# Fitting a nanobody to a gamma-butyrobetaine hydroxylase-like domain

The surface this nanobody covers has two parts: a largely hydrophobic patch of strands, and neighbouring loops that offer backbone groups and charged side chains. It belongs to a bacterial gamma-butyrobetaine hydroxylase-like N-terminal domain-containing protein. Every structure and effect on binding here comes from a predictive model and its assessment of the interface, not from measurement.

Target sequence: MIAPKEIRKQGGKSLKITWSDNHPSEYTFRLLRQNCQCAMCVDERSGAQILKKEEVPVALDGLQVNIVGNYALGITFGDGHSTGIFVYKHLRKICPCEQCKAESKPAEAKIYLDKEDLKTRVD

Starting nanobody: EVQLVESGGGLVQPGGSLRLSCAASDYISSFLEFGWYRQAPGKGREFVAAINVLGNTDYADSVKGRFTISRDNSKNTVYLQMNSLRAEDTAVYYCAAMEFRDGPKKYWGQGTQVTVSS

Modelled complex:
């Protein structure tokens, strides 16, 4: 199970996470906002991103980062968006580093896990 | 399977108030987010309000200042307080529970009718 070992907010611009496998990730808050999966940002039926990525301000700040249980972060953004919850599995998947981009599988990395929900429902 | 049951709909005059309830079959603390949506005749379903596990809320512009979403873990219920109702608020209102732990997963109630009419 992937989990963070360290989470650091780098001013208002980026979030650094060192994962349990020692992989380092750095996310701009713009990137995080562009990948928000809350009710306002995705289609309620399909899960597809409704938020147009180009409409996210280039210089978007992260105002606050909160730990949610042992599985997610809640983020408040400088555009006023505060409902974003970012599960660690999702954060690890969207890591923008060159290694992670090269390892991404176009077809299966995408959409939606069908039945990882067994773990969350047992919770 | 998670079940959501809405209640509290009805007929109300313009300017009136209603409080919708959404009772869940699992603990509401198990979900990352709850939302209210509505669908008027001849229109698509639209977002109304959301509350996440941290208690942060978001609202459609058309309802800001008039509607308030809330949750009560002791009653295992999410609410939508609707004040200053208008004819354009007439719709079937749906509760949705959203889990993103291992990808998007959304559960829907069957809806409750709200009619705002003189």
């Amino acid at each position: 199970m992937i989990a963070p070992k360290e989470i650091r907010k780098q001013g208002g611009k980026s979030l650094k996470i060192t994962w349990s496998d020692n992989h380092p990730s750095e996310y701009t808050f713009r990137l995080l906002r562009q990948n928000c999966q809350c009710a306002m940002c995705v289609d309620e039926r399909s899960g597809a991103q409704i938020l147009k990525k180009e409409e996210v301000p280039v210089a978007l700040d992260g105002l606050q980062v909160n730990i949610v249980g042992n599985y997610a972060l809640g983020i408040t953004f400088g555009d006023g968006h505060s409902t974003g919850i970012f599960v660690y599995k999702h954060l690890r998947k969207i890591c923008p580093c060159e290694q992670c981009k090269a390892e991404s599988k176009p077809a299966e990395a995408k959409i939606y896990l069908d039945k990882e929900d067994l773990k969350t429902r047992v919770d | 399977e998670v079940q959501l049951v809405e209640s509290g709909g009805g007929l109300v005059q313009p300017g009136g108030s209603l409080r919708l309830s959404c009772a869940a079959s699992d603990y509401i603390s198990s979900f990352l987010e709850f939302g209210w949506y509505r669908q008027a005749p001849g229109k698509g379903r639209e977002f109304v309000a959301a509350i996440n596990v941290l208690g942060n809320t978001d609202y459609a512009d058309s309802v800001k200042g008039r509607f308030t979403i809330s949750r009560d873990n002791s009653k295992n219920t999410v609410y939508l307080q609707m004040n200053s109702l208008r004819a354009e608020d007439t719709a079937v209102y749906y509760c949705a529970a959203m889990e993103f732990r291992d990808g998007p997963k959304k559960y829907w109630g069957q809806g409750t009718q709200v009619t705002v009419s003189s």

Numbering is sequential along each chain and follows no antibody scheme. Each mutant is built from and compared with the template, the best design so far. Residues belong to the binder unless identified as the target's.

## The strand patch and its edges

Val53→Tyr with Asn56→Asp, both in CDR2, gives a mutant that is far inferior by the score. In the template, Val53 rests against target Val68 and Ile85, while Asn56 hydrogen-bonds to the backbone of target Ser82. The mutant cannot be placed reliably, so added bulk and added charge both remain possible causes.

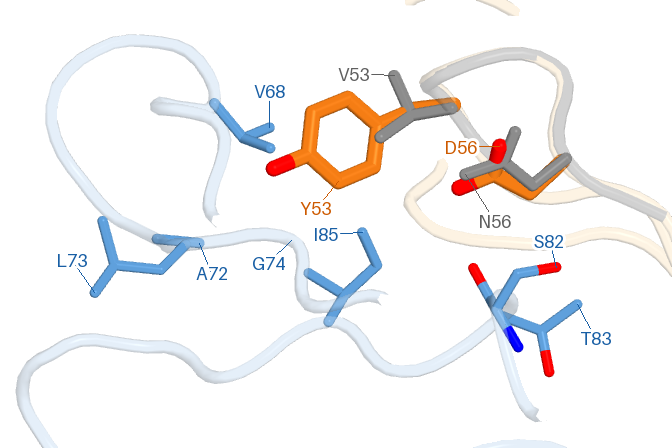
Val53→Tyr and Asn56→Asp laid onto the template's pose near target Val68, Ser82 and Ile85, with old side chains gray, new ones orange and target residues blue. These views use one predicted model apiece and draw its polar contacts as dashes; some don't hold up in repeat predictions, and the text doesn't count them.

Leu32→Arg in CDR1 with Lys106→Thr in CDR3 is inferior by the score. Leu32 lies against target Tyr71 and Ile85, and Lys106 against target Glu44. No dependable binding mode emerges for the mutant. A charge on the hydrophobic patch may be costly, though its effect cannot be separated from that of Thr106.

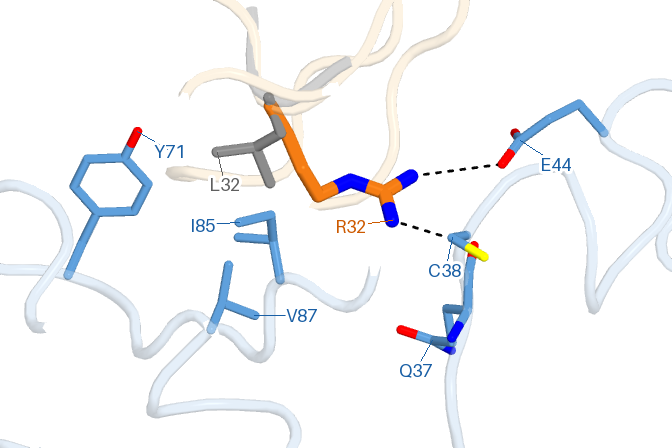
Leu32→Arg, with target Tyr71, Ile85 and Val87.

Combining Tyr59→Gly in CDR2 with Phe100→Tyr in CDR3 proves superior by the score, and both replacements enter the template. Phe100 meets the target's loop residue Gln37, whereas Tyr100 lies on its strand residues Ile85 and Val87. Position 59 only grazes target Met40 before and after. The new packing is suggestive, but either replacement could supply the gain.

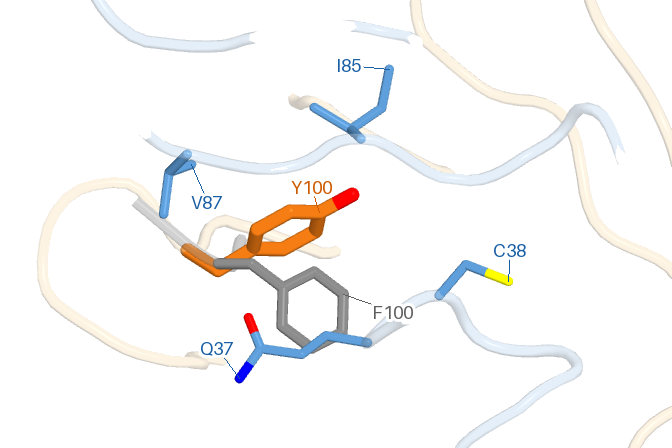
Phe100→Tyr among target Gln37, Cys38, Ile85 and Val87.

## Where CDR2 meets the target's loops

The mutant carrying Asn52→Ser and Thr57→Leu is much inferior by the score. Asn52 hydrogen-bonds to the target backbone at Ser82 and Thr83 and fits against target Thr83 and Ile85, while Thr57 hardly reaches that loop. Serine may be too short to keep those bonds, but the mutant's placement is too uncertain to tell.

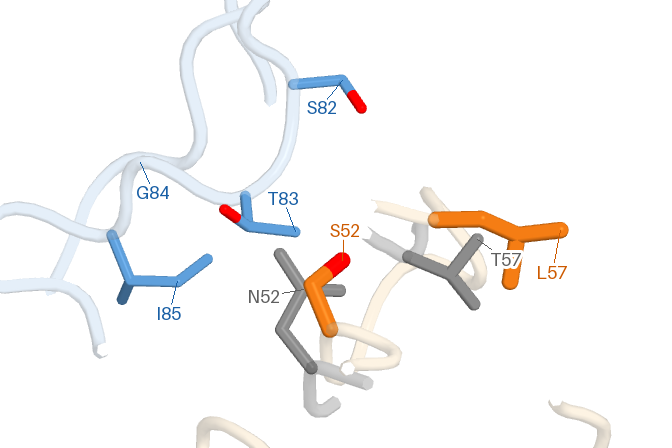
Asn52→Ser and Thr57→Leu beside the target stretch from Ser82 to Ile85.

Ala50→Val alone is far superior by the score and is carried forward. Alanine scarcely reaches target Ala39 and Thr83, whereas valine sits against both, probably filling a small gap with its two extra methyl groups. Elsewhere, the binder's framework Arg45 gains a salt bridge to target Glu44, while Glu33 loses its packing with target Ala39 and Tyr100 with target Ile85.

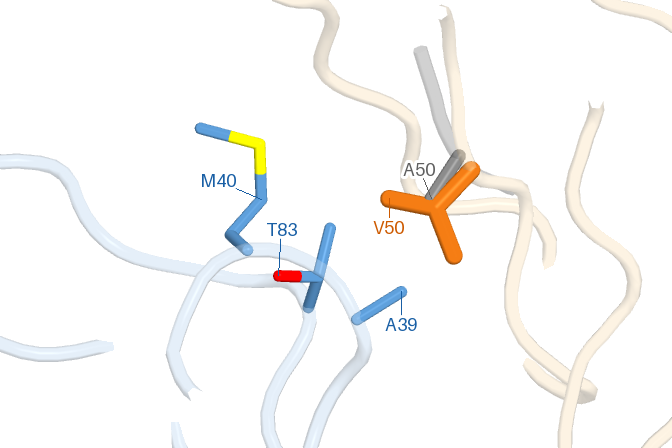
Ala50→Val, with target Ala39, Met40 and Thr83.

## Around target Asn66, Val87 and Met40

By the score, Leu54→Ile with Gly59→Asp is inferior to this new template. Leu54 spans target Asn66, Val68 and Ile85, but isoleucine keeps only Asn66. Asp59, like glycine, just brushes target Met40. Branching closer to the backbone may cost position 54 its hydrophobic reach, although the aspartate could also contribute.

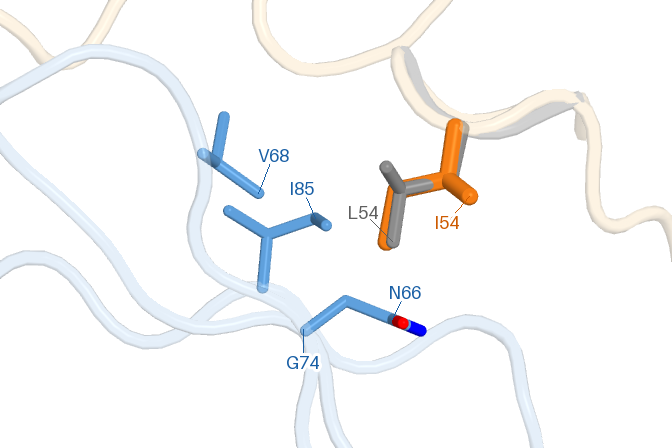
Leu54→Ile facing target Asn66, Val68 and Ile85.

The reversion Tyr100→Phe leaves the score essentially unchanged, and the template keeps tyrosine. Both rings contact target Val87, so the hydroxyl appears dispensable here. This cautions against crediting tyrosine for the earlier gain that came together with Gly59.

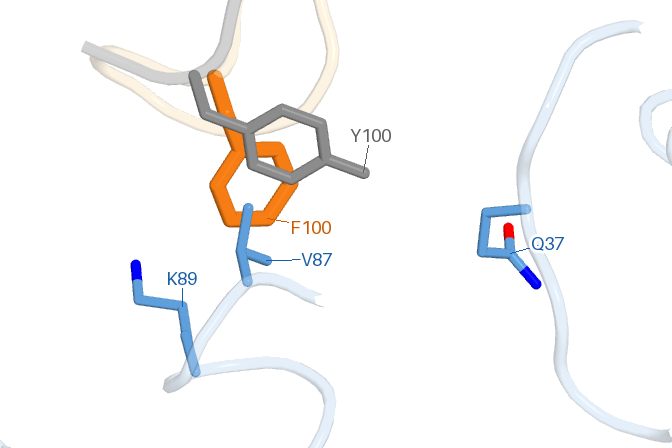
Tyr100→Phe, with target Gln37, Val87 and Lys89.

Pairing Asp58→Val with Tyr100→Leu makes the design far inferior by the score. Val58 keeps aspartate's contact with target Met40 and adds target Thr83, while Leu100 nearly loses target Val87. Position 100 may need an aromatic ring, or position 58 a polar side chain; this pair cannot distinguish the two.

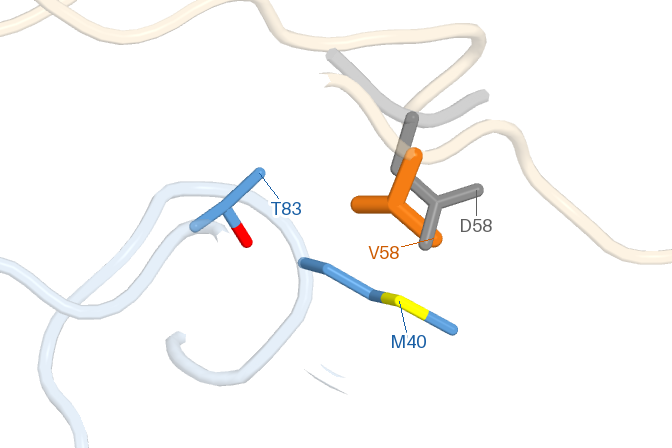
Asp58→Val beside target Met40 and Thr83.

Asp58→Glu scores about level with the template, which retains aspartate. The longer acid still meets target Met40 and also reaches target His81 and Thr83. Touching more of the target does not by itself improve predicted binding.

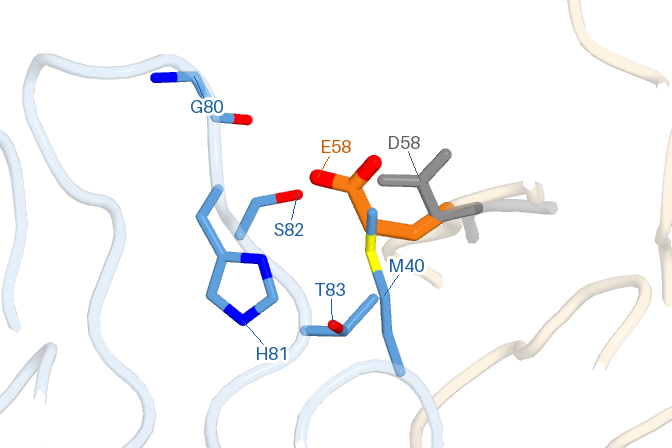
Asp58→Glu, with target Met40, His81 and Thr83.

## The side chains over target Val68, Ile85 and Ala39

Glu33→Asp with Val53→Ile is inferior by a wide margin in the score. Glu33 hydrogen-bonds to the backbone of target Ala39; the shorter aspartate loses that bond and only skims target Thr83 and Ile85. Ile53 keeps valine's partners, target Val68 and Ile85, while Tyr100 takes over target Tyr71 and Ile85 from Leu32. The lost bond is a plausible cause, but neither replacement is tested alone.

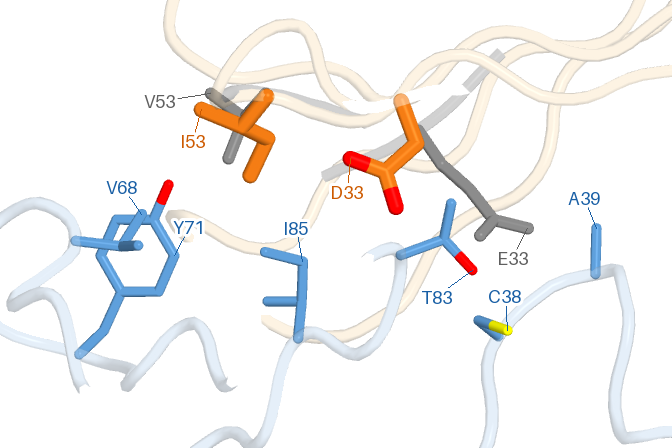
Glu33→Asp and Val53→Ile among target Ala39, Val68, Tyr71 and Ile85.

With Leu54→Gly, the mutant is far inferior by the score. Leucine's contacts with target Asn66, Val68 and Ile85 vanish, and glycine makes no lasting ones of its own. Asn56 picks up target Thr83, evidently without compensating. As with isoleucine at this position, the likely cost is leaving the hydrophobic patch uncovered, and glycine may also loosen CDR2.

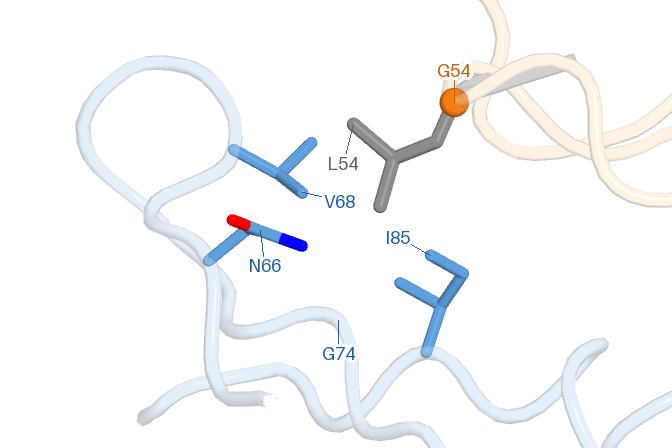
Leu54→Gly over target Asn66, Val68, Gly74 and Ile85.

Val50→Ile together with Asn56→Asp is greatly inferior by the score. Isoleucine adds target Cys38 and Met40 to valine's contacts. Asp56 lies against target Ser82 and Thr83 but lacks asparagine's backbone hydrogen bond, and the salt bridge from binder Arg45 to target Glu44 disappears. Isoleucine may overfill the gap, and a charged aspartate side chain cannot donate a hydrogen bond; either could matter.

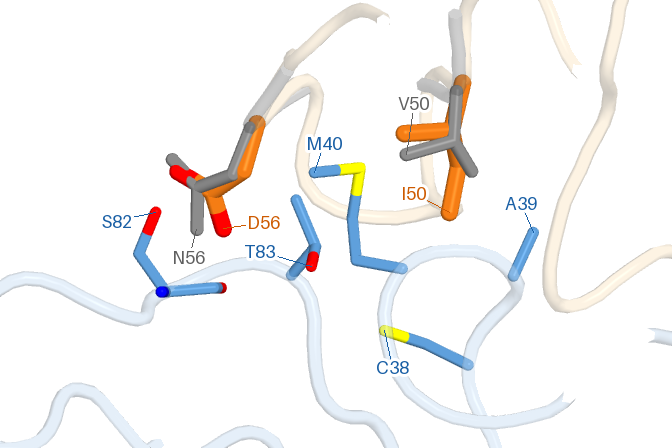
Val50→Ile and Asn56→Asp, with target Cys38, Ala39, Met40, Ser82 and Thr83.

Introducing Glu33→Trp and Asn52→Tyr yields a design far inferior by the score. Both original residues hydrogen-bond to the target backbone, Glu33 at Ala39 and Asn52 at Ser82 and Thr83. The mutant has no trustworthy pose, perhaps because large rings can neither fit these sites nor reproduce their bonds.

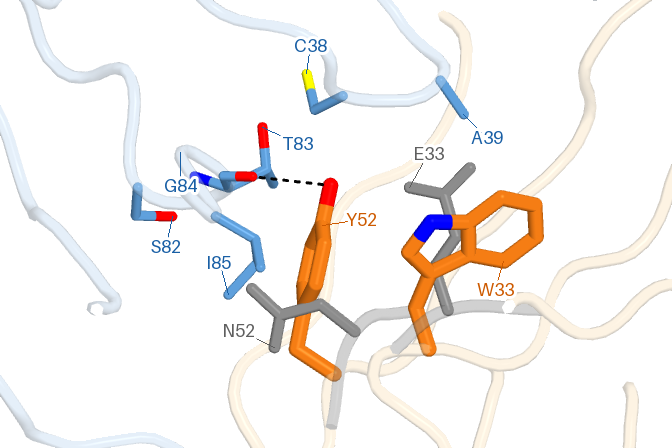
Glu33→Trp and Asn52→Tyr near target Ala39, Ser82, Thr83 and Ile85.

Asn52→Tyr paired instead with Gly59→Gln is also far inferior by the score. Gly59 makes only glancing contact with target Met40, so suspicion falls on the loss of Asn52 and its backbone bonds. This mutant, like the others lacking Asn52, cannot be positioned with confidence, although each carries a second replacement.

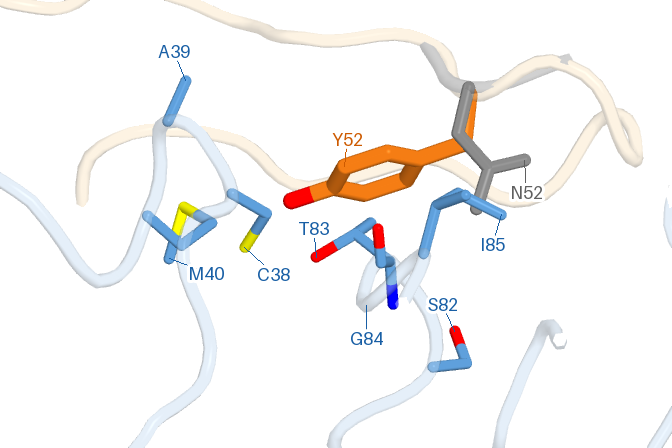
Asn52→Tyr laid onto the template's pose, with target Ala39, Ser82, Thr83 and Ile85.

By the score, Val50→Lys is far inferior. Valine nestles against target Ala39 and Thr83, while the lysine mutant finds no convincing placement. A long, charged chain presumably suits this small space poorly. Taken with alanine and isoleucine, it suggests a site with a narrow preference for size and polarity.

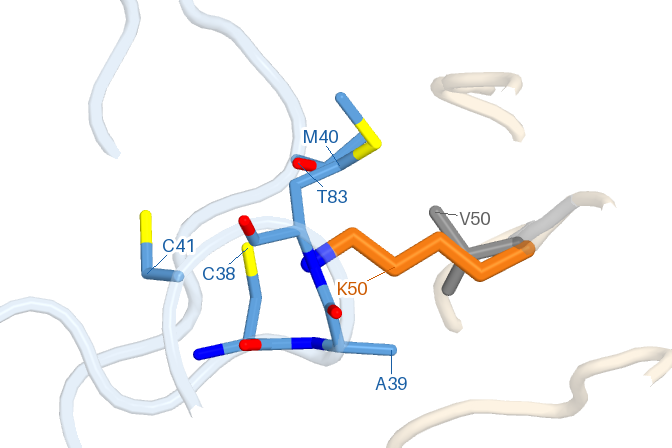
Val50→Lys laid onto the template's pose near target Ala39, Met40 and Thr83.

The single replacement Val53→Phe is much inferior by the score. Valine touches both target Val68 and Ile85, but the ring retains only Val68. Leu54 also loses target Ile85, and binder Arg45 its salt bridge to target Glu44. The extra bulk seems to shift the binder, which would also fit the mutants containing Tyr53 and Ile53.

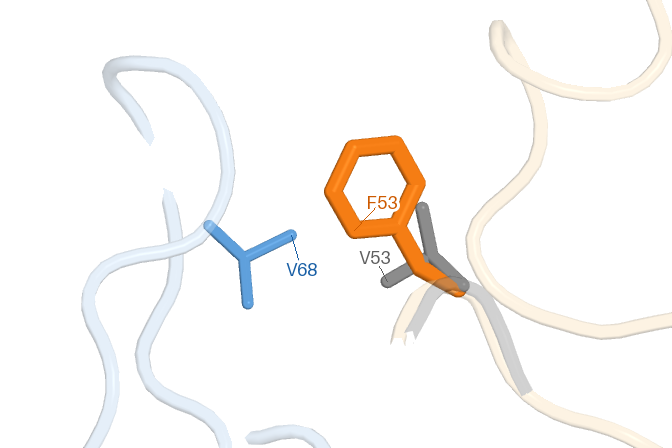
Val53→Phe beside target Val68, with the template laid onto the mutant's pose.

## CDR3 and the target loop from Gln37 to Glu44

Met98→Arg with Lys106→Tyr is superior by the score, and both replacements are kept. Met98 has no consistent partner on the target, whereas arginine hydrogen-bonds to the backbone of target Gln37. Lys106 only brushes target Glu44 in this template, while tyrosine settles against it. Leu54 gives up target Asn66. Either new contact, or both, may secure CDR3 along the loop.

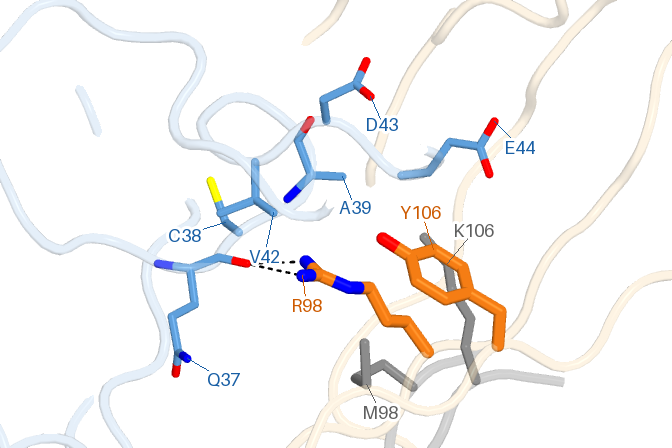
Met98→Arg and Lys106→Tyr, with target Gln37, Val42, Asp43 and Glu44.

## The whole interface

The best design carries Ala50→Val, Tyr59→Gly, Met98→Arg, Phe100→Tyr and Lys106→Tyr. It is far superior to the starting nanobody by the score, and its interface is predicted with confidence.

Final nanobody: EVQLVESGGGLVQPGGSLRLSCAASDYISSFLEFGWYRQAPGKGREFVAVINVLGNTDGADSVKGRFTISRDNSKNTVYLQMNSLRAEDTAVYYCAAREYRDGPKYYWGQGTQVTVSS

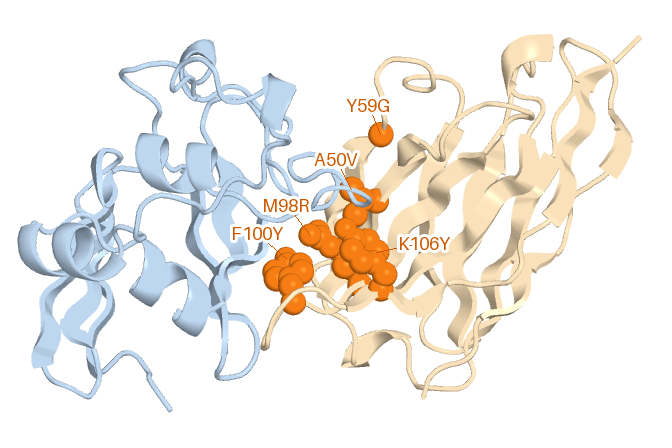
The final complex, with the target pale blue, the binder pale orange and side chains that differ from the start as orange spheres.

The predictions favor closely sized aliphatic side chains in CDR2, where single replacements give the clearest evidence: valine at 50 against target Ala39 and Thr83, and valine at 53 and leucine at 54 together covering target Val68 and Ile85. Leu32 and Arg101 extend this coverage to target Tyr71.

They also favor polar groups that reach the target's loop backbone, though here the evidence comes from paired replacements. Glu33, Asn52, Asn56 and Arg98 bond to target Ala39, Thr83, Ser82 and Gln37, respectively. Around target Glu44, the preferred design places Tyr37, Tyr106 and Trp108, with a salt bridge from its own Arg45. Position 100 accepts tyrosine or phenylalanine, and position 58 either acid.

The predictions disfavor lysine at 50, an aromatic ring at 53 and removal of the side chain at 54. Less certainly, they argue against a charge at 32 and against replacements that give up the hydrogen bonds to the target backbone, however conservative those replacements look.